# Designing a minibinder for an Exophiala SnoaL-like protein

The target is a SnoaL-like domain-containing protein from Exophiala.

Target sequence: MGNNTADTQWPLATVVSEDKKELLDRYFSLLDINEPTSGEKIAQLYTEDGWLLGPAGLVKGREAIKASREHAWVVIKKRTHKLIRVYAFDTEANDLLIIGNAVQGLANEKTVSGEWVARICFDKSSAGDVQLKSHQVWAVPMTQRGLEALQIYKDRH

Starting binder: SIMDDDEKEEFLEDMKEILEDFFDLLNEDNEDMFEALMDVIEDMVKANDTRGELLDAIENMLQNLF

This is the structural model for those sequences.
Amino acid sequence: MGNNTADTQWPLATVVSEDKKELLDRYFSLLDINEPTSGEKIAQLYTEDGWLLGPAGLVKGREAIKASREHAWVVIKKRTHKLIRVYAFDTEANDLLIIGNAVQGLANEKTVSGEWVARICFDKSSAGDVQLKSHQVWAVPMTQRGLEALQIYKDRH
Amino acid sequence: SIMDDDEKEEFLEDMKEILEDFFDLLNEDNEDMFEALMDVIEDMVKANDTRGELLDAIENMLQNLF
Repeated sequence: MGNNTADTQWPLATVVSEDKKELLDRYFSLLDINEPTSGEKIAQLYTEDGWLLGPAGLVKGREAIKASREHAWVVIKKRTHKLIRVYAFDTEANDLLIIGNAVQGLANEKTVSGEWVARICFDKSSAGDVQLKSHQVWAVPMTQRGLEALQIYKDRH
Repeated sequence: SIMDDDEKEEFLEDMKEILEDFFDLLNEDNEDMFEALMDVIEDMVKANDTRGELLDAIENMLQNLF
């Protein structure tokens, strides 16, 4: 098991299959890598109609998911996600709620860290490979009001 | 638009107010994050006079946290 899931607390009663654990670890490791090809690799982990919903809004489809990574490293220079605890809604573990943490290095060498909660759903390709169907994330310390206030400021100036 | 020094100071105070709304500072963990983010915004303002570019960079940073 890789760095992003090395210490993860998996559900006791519901078995999360090894291919799902490996997919999660690969996905978050790719989110943490500042490389030109990581966006394409991330997109390929999703189903064709997969989607991501975060503070920047809904991103649907592989092309949009790939494009969403183009400017991910402008101010944030380092990132490490850790999955802390996983809860399964369903008996097949296709619908997971994940508590995690991220540590981020900023352009001025300072670090910030915080907790996040994500809902991740899996599906299978026609070949039977496990893929991401959806990923929704909530950053615990942040509120939508701040982003709305910033937009209002931008409109006035 | 290009900001002079007085406009940059006002910009920083405006960003501080926005970040205070963004984070619930009653939580001590958020206070450390707020200070770190304001420090990087101050550095951005020192390096760039263009209000629009600064606002885009700050928005991008906040959207990509965590």

Every structure here is predicted, and every binding outcome is computed from those structures rather than measured.

## 1. Position 66

Would you keep or drop the variant with F to V at binder position 66?

Prediction: Either way; binding barely shifts, and the running best stays. At the binder's tail, F66 lies against a target patch including W116, A139 and P141. The smaller valine touches P55 and A139 and retains a backbone hydrogen bond to H81, so the ring appears dispensable.

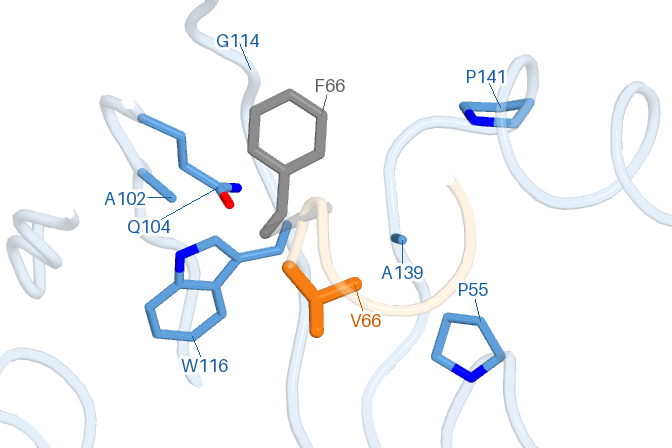
F to V at position 66 near target W116, A139 and P141, with the old side chain gray, the new one orange and target residues blue. Dashes in these pictures mark polar contacts in a single prediction; the discussion ignores those that don't recur across predictions.

## 2. Positions 51, 55 and 60

Judge R to M at position 51, L to I at 55 and N to Q at 60: does binding drop?

Prediction: Yes, it drops, and the variant is discarded. In the running best's third helix, R51 hydrogen-bonds to target Y153, L55 rests against Y153 and K154, and N60 bonds to H71's backbone. Methionine cannot replace arginine's bond, but with no reliable placement for this variant, the cause is unresolved.

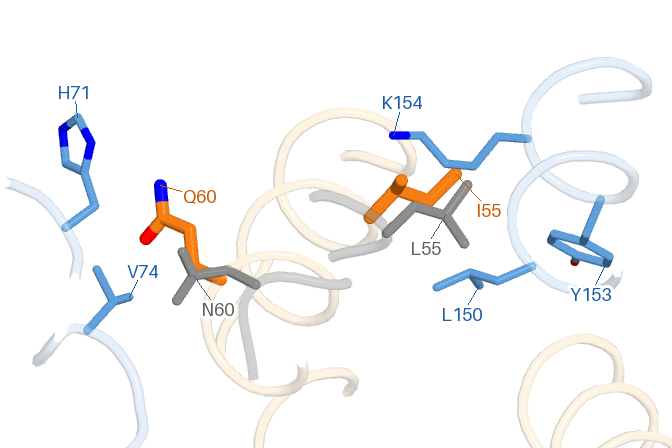
L to I at 55 and N to Q at 60, laid onto the earlier pose, near target H71, Y153 and K154.

## 3. Position 30

Could N to E at position 30 cost the binder some of its grip?

Prediction: No, the grip tightens greatly, making this the running best. In the second helix, N30 only grazes target P141, whereas the longer glutamate reaches V140. The binder shifts, and its D29 gains a hydrogen bond to target S113's backbone, while D39 loses its salt bridge with target K110. The benefit may come from this repositioning.

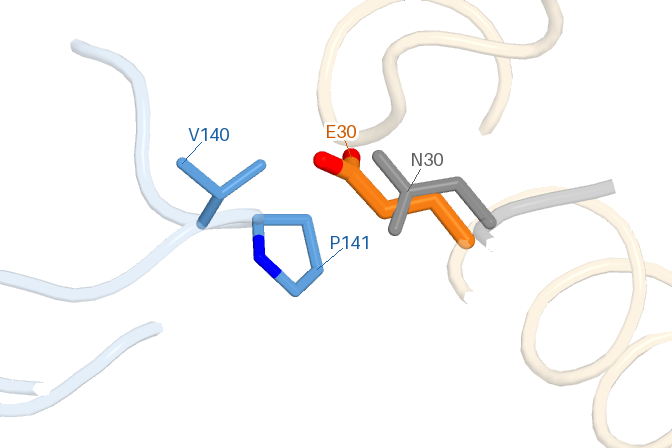
N to E at 30 near target V140 and P141, with the old binder laid onto the new pose.

## 4. Positions 57, 60 and 66

Do A to I at position 57, N to D at 60 and F to V at 66 together favor binding or disfavor it?

Prediction: They strongly disfavor it, so none is kept. I57 meets target H71 more fully than alanine, while V66 retains A139 but leaves V140 and P141. N60 hydrogen-bonds to the backbone of target A67, S68 and H71. Aspartate lacks its amide donor and puts negative charge near target E70, a plausible liability, though the binder also shifts.

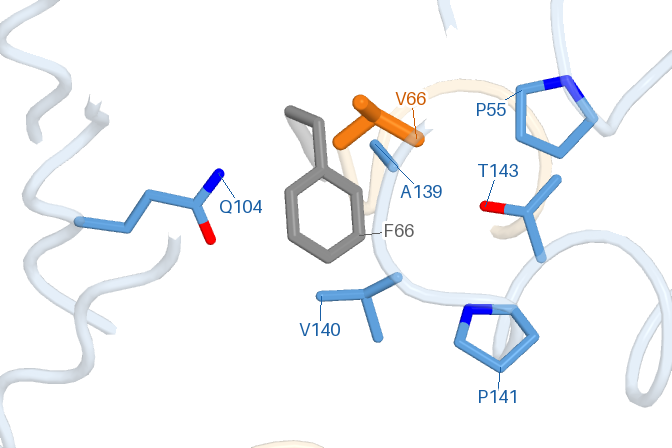
F to V at 66 near target A139, V140 and P141.

## 5. Positions 18, 60 and 64

How do I to Y at position 18, N to E at 60 and N to Y at 64 affect recognition of the target?

Prediction: Recognition suffers badly, and the running best stands. I18, in the first helix, nestles against target A149, L150 and Y153, while N60 and N64 hydrogen-bond around S68. Bulky rings and an acid may suit these sites poorly, but the variant's position is too uncertain to tell.

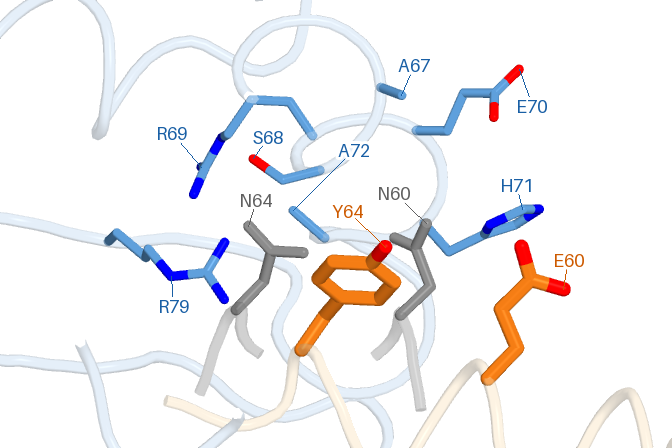
N to Y at 64 and N to E at 60 near target S68, R69, E70 and H71.

## 6. Positions 58, 61 and 66

Would you keep or drop I to V at position 58, M to L at 61 and F to V at 66?

Prediction: Drop them; binding suffers greatly. The binder moves, and V58 touches target L150 where isoleucine had no stable partner. L61 keeps target V75 but loses methionine's contact with V74, and V66 again leaves V140 and P141. No single mutation can be blamed.

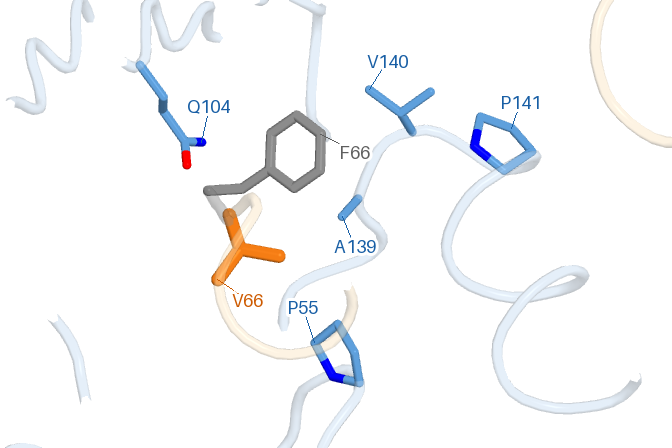
F to V at 66 near target P55, A139 and P141.

## 7. Position 61

Judge M to V at position 61 alone: does binding drop?

Prediction: Yes, it drops, so methionine stays. Valine still touches target V74 and V75 and adds H71, but binder N60 loses its bond to target S68, and binder L65 its contacts with I76 and Q104. Flexible, unbranched methionine may let this helix sit better.

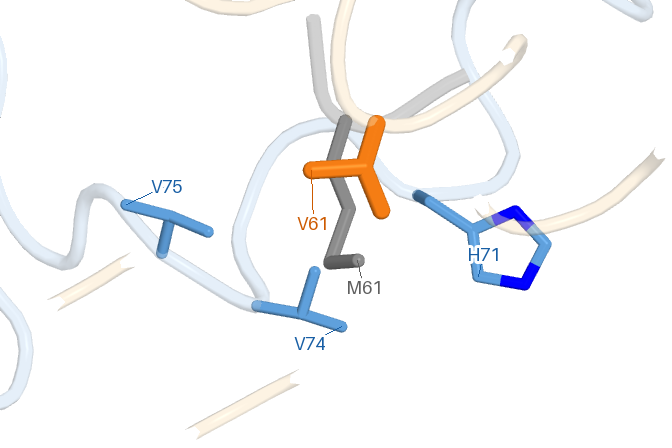
M to V at 61 near target H71, V74 and V75.

## 8. Positions 11 and 59

Could F to W at position 11 and E to D at 59 cost the binder some grip?

Prediction: Yes, the grip loosens greatly, and both are discarded. W11 keeps phenylalanine's contact with target Y153 and adds H157. The shorter D59 preserves the salt bridge with target K154 but no longer touches L150. As the binder shifts, its I18 also leaves L150, so poorer coverage of that leucine may contribute.

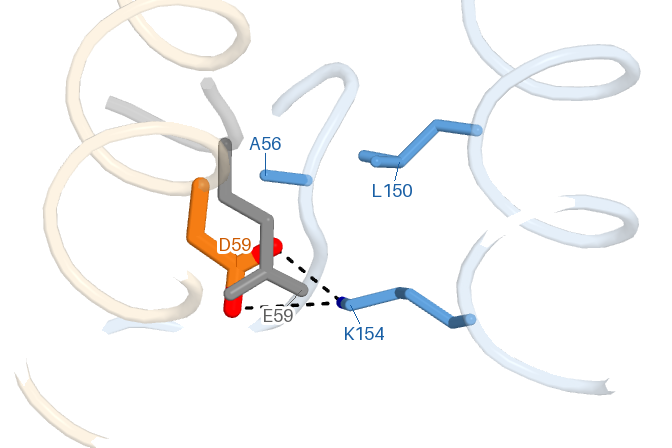
E to D at 59 near target L150 and K154.

## 9. Positions 44, 60 and 62

Do M to L at position 44, N to D at 60 and L to I at 62 favor binding or disfavor it?

Prediction: They strongly disfavor it, leaving the running best unchanged. Neither residue at 44 has a lasting target contact. I62 settles against target T143, G146 and L147, where leucine only brushed other residues. D60 again gives up backbone hydrogen bonds and approaches target E70, making it the likeliest suspect.

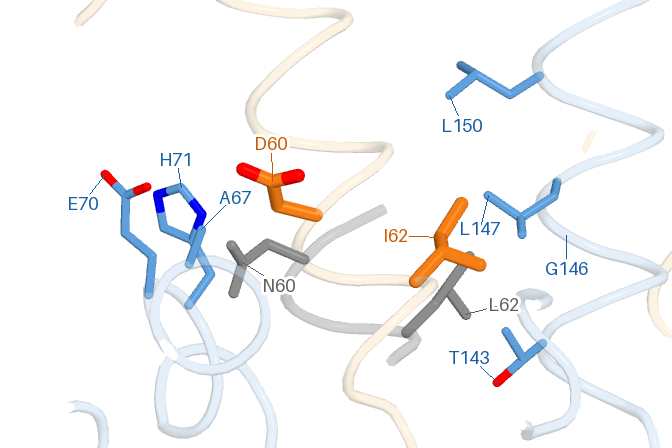
N to D at 60 and L to I at 62 near target E70, H71, T143 and L147.

## 10. Positions 21, 57 and 62

What happens to recognition with D to L at position 21, A to I at 57 and L to I at 62?

Prediction: Recognition improves, and all three enter the running best. Like aspartate, L21 lies against target R145 and bonds to T143 through its backbone. I57 against target H71, and I62 against P55 and A56, turn glancing touches into nonpolar packing, which may explain the gain. Both isoleucines appeared earlier alongside D60, adding to the suspicion of that aspartate.

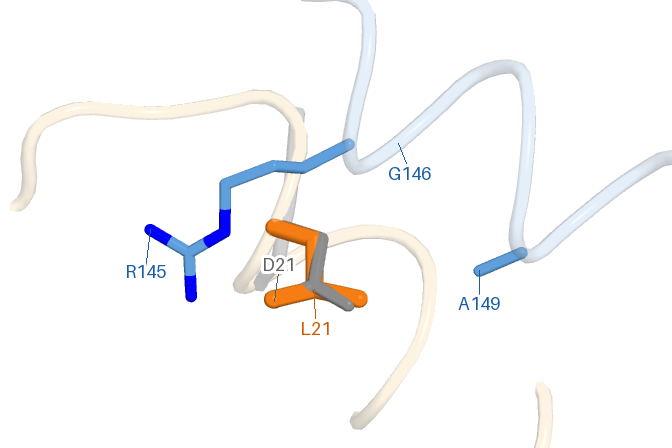
D to L at 21 near target R145, G146 and A149.

## 11. Positions 11 and 62

Would you keep or drop F to Y at position 11 with I to A at 62?

Prediction: Drop them; binding suffers greatly. Y11 meets target Y153 as phenylalanine does, but A62 scarcely reaches P55 and A56. Alanine may leave a gap, although the tyrosine's added hydroxyl could also matter.

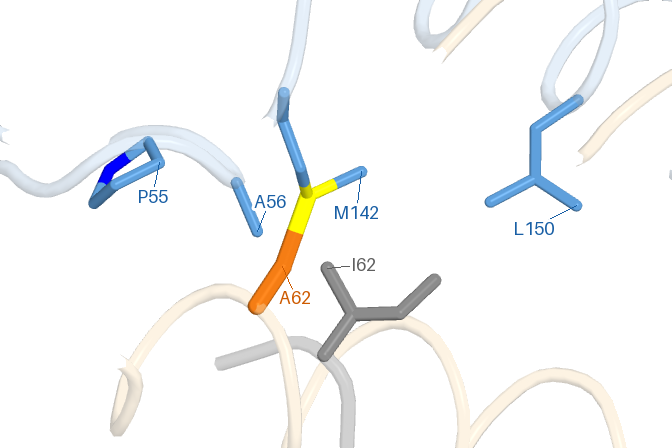
I to A at 62 near target P55, A56 and M142.

## 12. Positions 18 and 60

Judge I to M at position 18 with N to R at 60: does binding drop?

Prediction: Yes, it drops sharply, and neither is kept. The mutations replace I18's branched shape beside target L150 and N60's compact amide beside S68. No dependable pose emerges to explain the loss, but positive charge at 60 brings no evident rescue in this pairing.

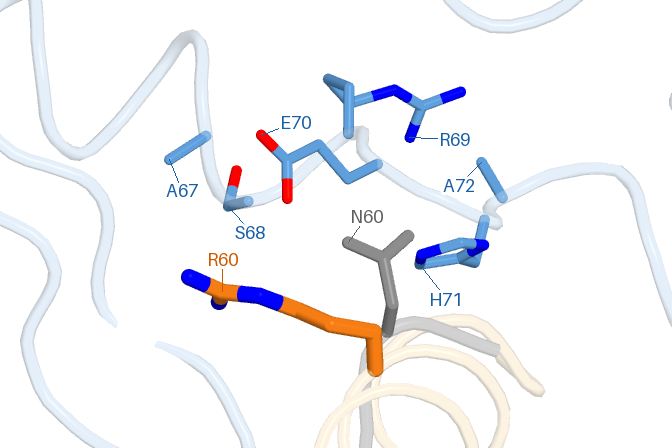
N to R at 60 near target S68, E70 and H71.

## 13. Positions 59 and 66

Could E to V at position 59 and F to V at 66 cost the binder some grip?

Prediction: No, the grip tightens, and this becomes the running best. Binder V59 trades glutamate's salt bridge with target K154 for nonpolar contact with L150. V66 keeps phenylalanine's contact with target A139 and adds W116. Since V66 alone was neutral in the starting binder, covering L150 may be the benefit, though the mutations are not separated here.

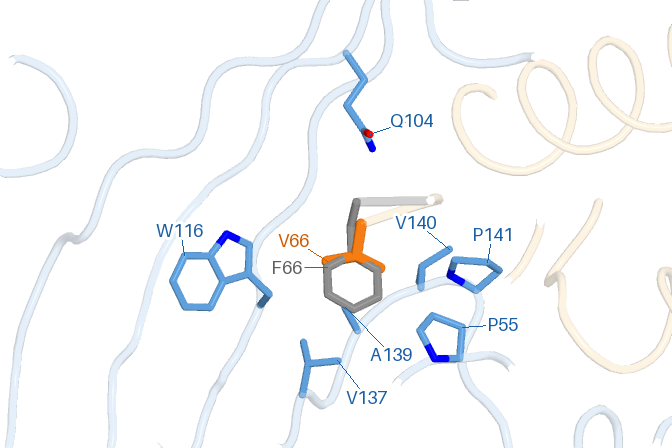
F to V at 66 near target W116, V137 and A139.

## 14. Position 33

Does M to Q at position 33 favor binding or disfavor it?

Prediction: It disfavors it, so M33 remains. Glutamine keeps the second helix's contact with target L106, adds V112 and hydrogen-bonds to Q104. However, the binder's tail loses target I76 and W116. The new bond may not repay the cost of putting a polar amide against nonpolar neighbors.

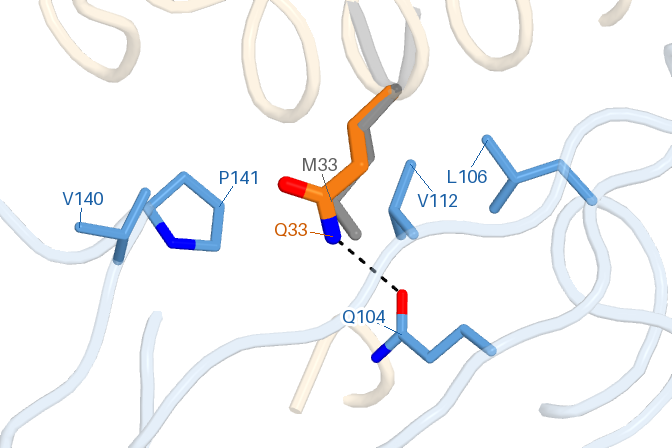
M to Q at 33 near target Q104, L106 and V112.

## 15. Positions 22, 40 and 61

How is recognition affected by F to M at position 22, V to A at 40 and M to Y at 61?

Prediction: Recognition suffers badly, and all three are discarded. M22 retains phenylalanine's contacts with target G146, L147 and L150. A40 hardly reaches target V75, which valine covered, while Y61 adds H71 to methionine's partners. The tail again loses target I76 and W116, so a poorer fit around V75 may be unsettling it.

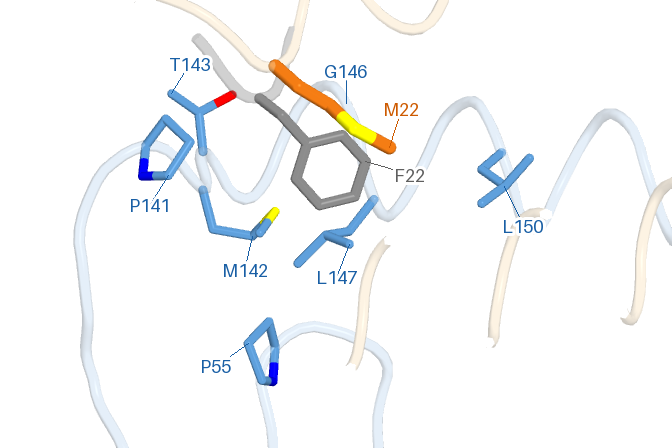
F to M at 22 near target G146, L147 and L150.

## 16. Position 11

Would you keep or drop F to H at position 11?

Prediction: Drop it; binding suffers greatly. Histidine replaces phenylalanine's packing against target Y153 with hydrogen bonds to Y153 and H157, and binder R51 loses both those partners. With the tryptophan and tyrosine variants also faring poorly, this suggests a preference for a wholly nonpolar ring.

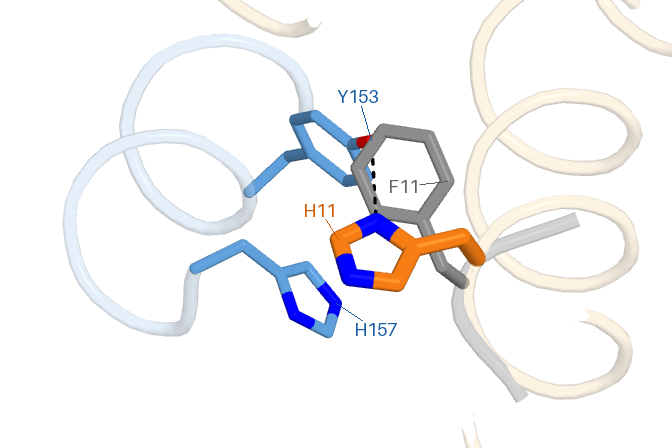
F to H at 11 near target Y153 and H157.

## What this target wants

The best design is variant 13, predicted to bind far better than the start, with a confidently modelled interface. It carries L21, E30, I57, V59, I62 and V66.

Final binder: SIMDDDEKEEFLEDMKEILELFFDLLNEDEEDMFEALMDVIEDMVKANDTRGELLDIIVNMIQNLV

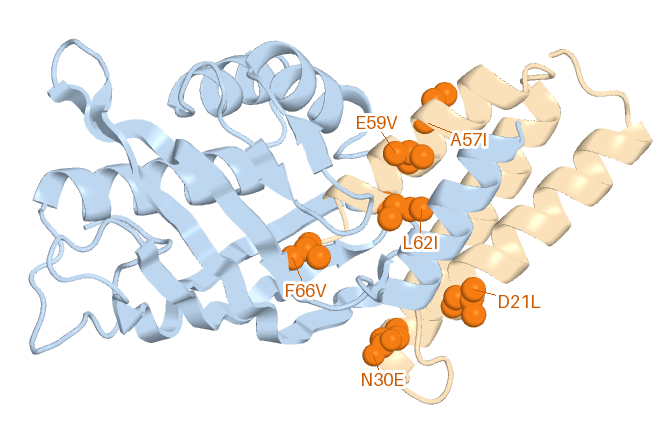
The whole final complex, with the target pale blue, the binder pale orange and side chains that differ from the start as orange spheres.

The predictions favor nonpolar coverage of the target helix bearing L150 and Y153, supplied by binder F11, I18, F22, L55 and V59. Elsewhere they favor methionine at binder 33 against target L106 and at 61 against V74 and V75, with V40 alongside. Isoleucines at 57 and 62 cover target H71 and P55/A56, and valine suffices at 66. Support for many of these comes only from combined mutations.

Among polar residues, the predictions most clearly favor binder E30 beside target V140. They also support keeping N60, whose amide bonds to the target backbone, although it is never changed alone. Binder R51 and N64 supply further hydrogen bonds.

The predictions argue against polar replacements at 11 and 33 and valine at 61, and less directly against an acid at 60 or alanine at 40 and 62. A new hydrogen bond is not expected to help if it costs well-fitted nonpolar packing.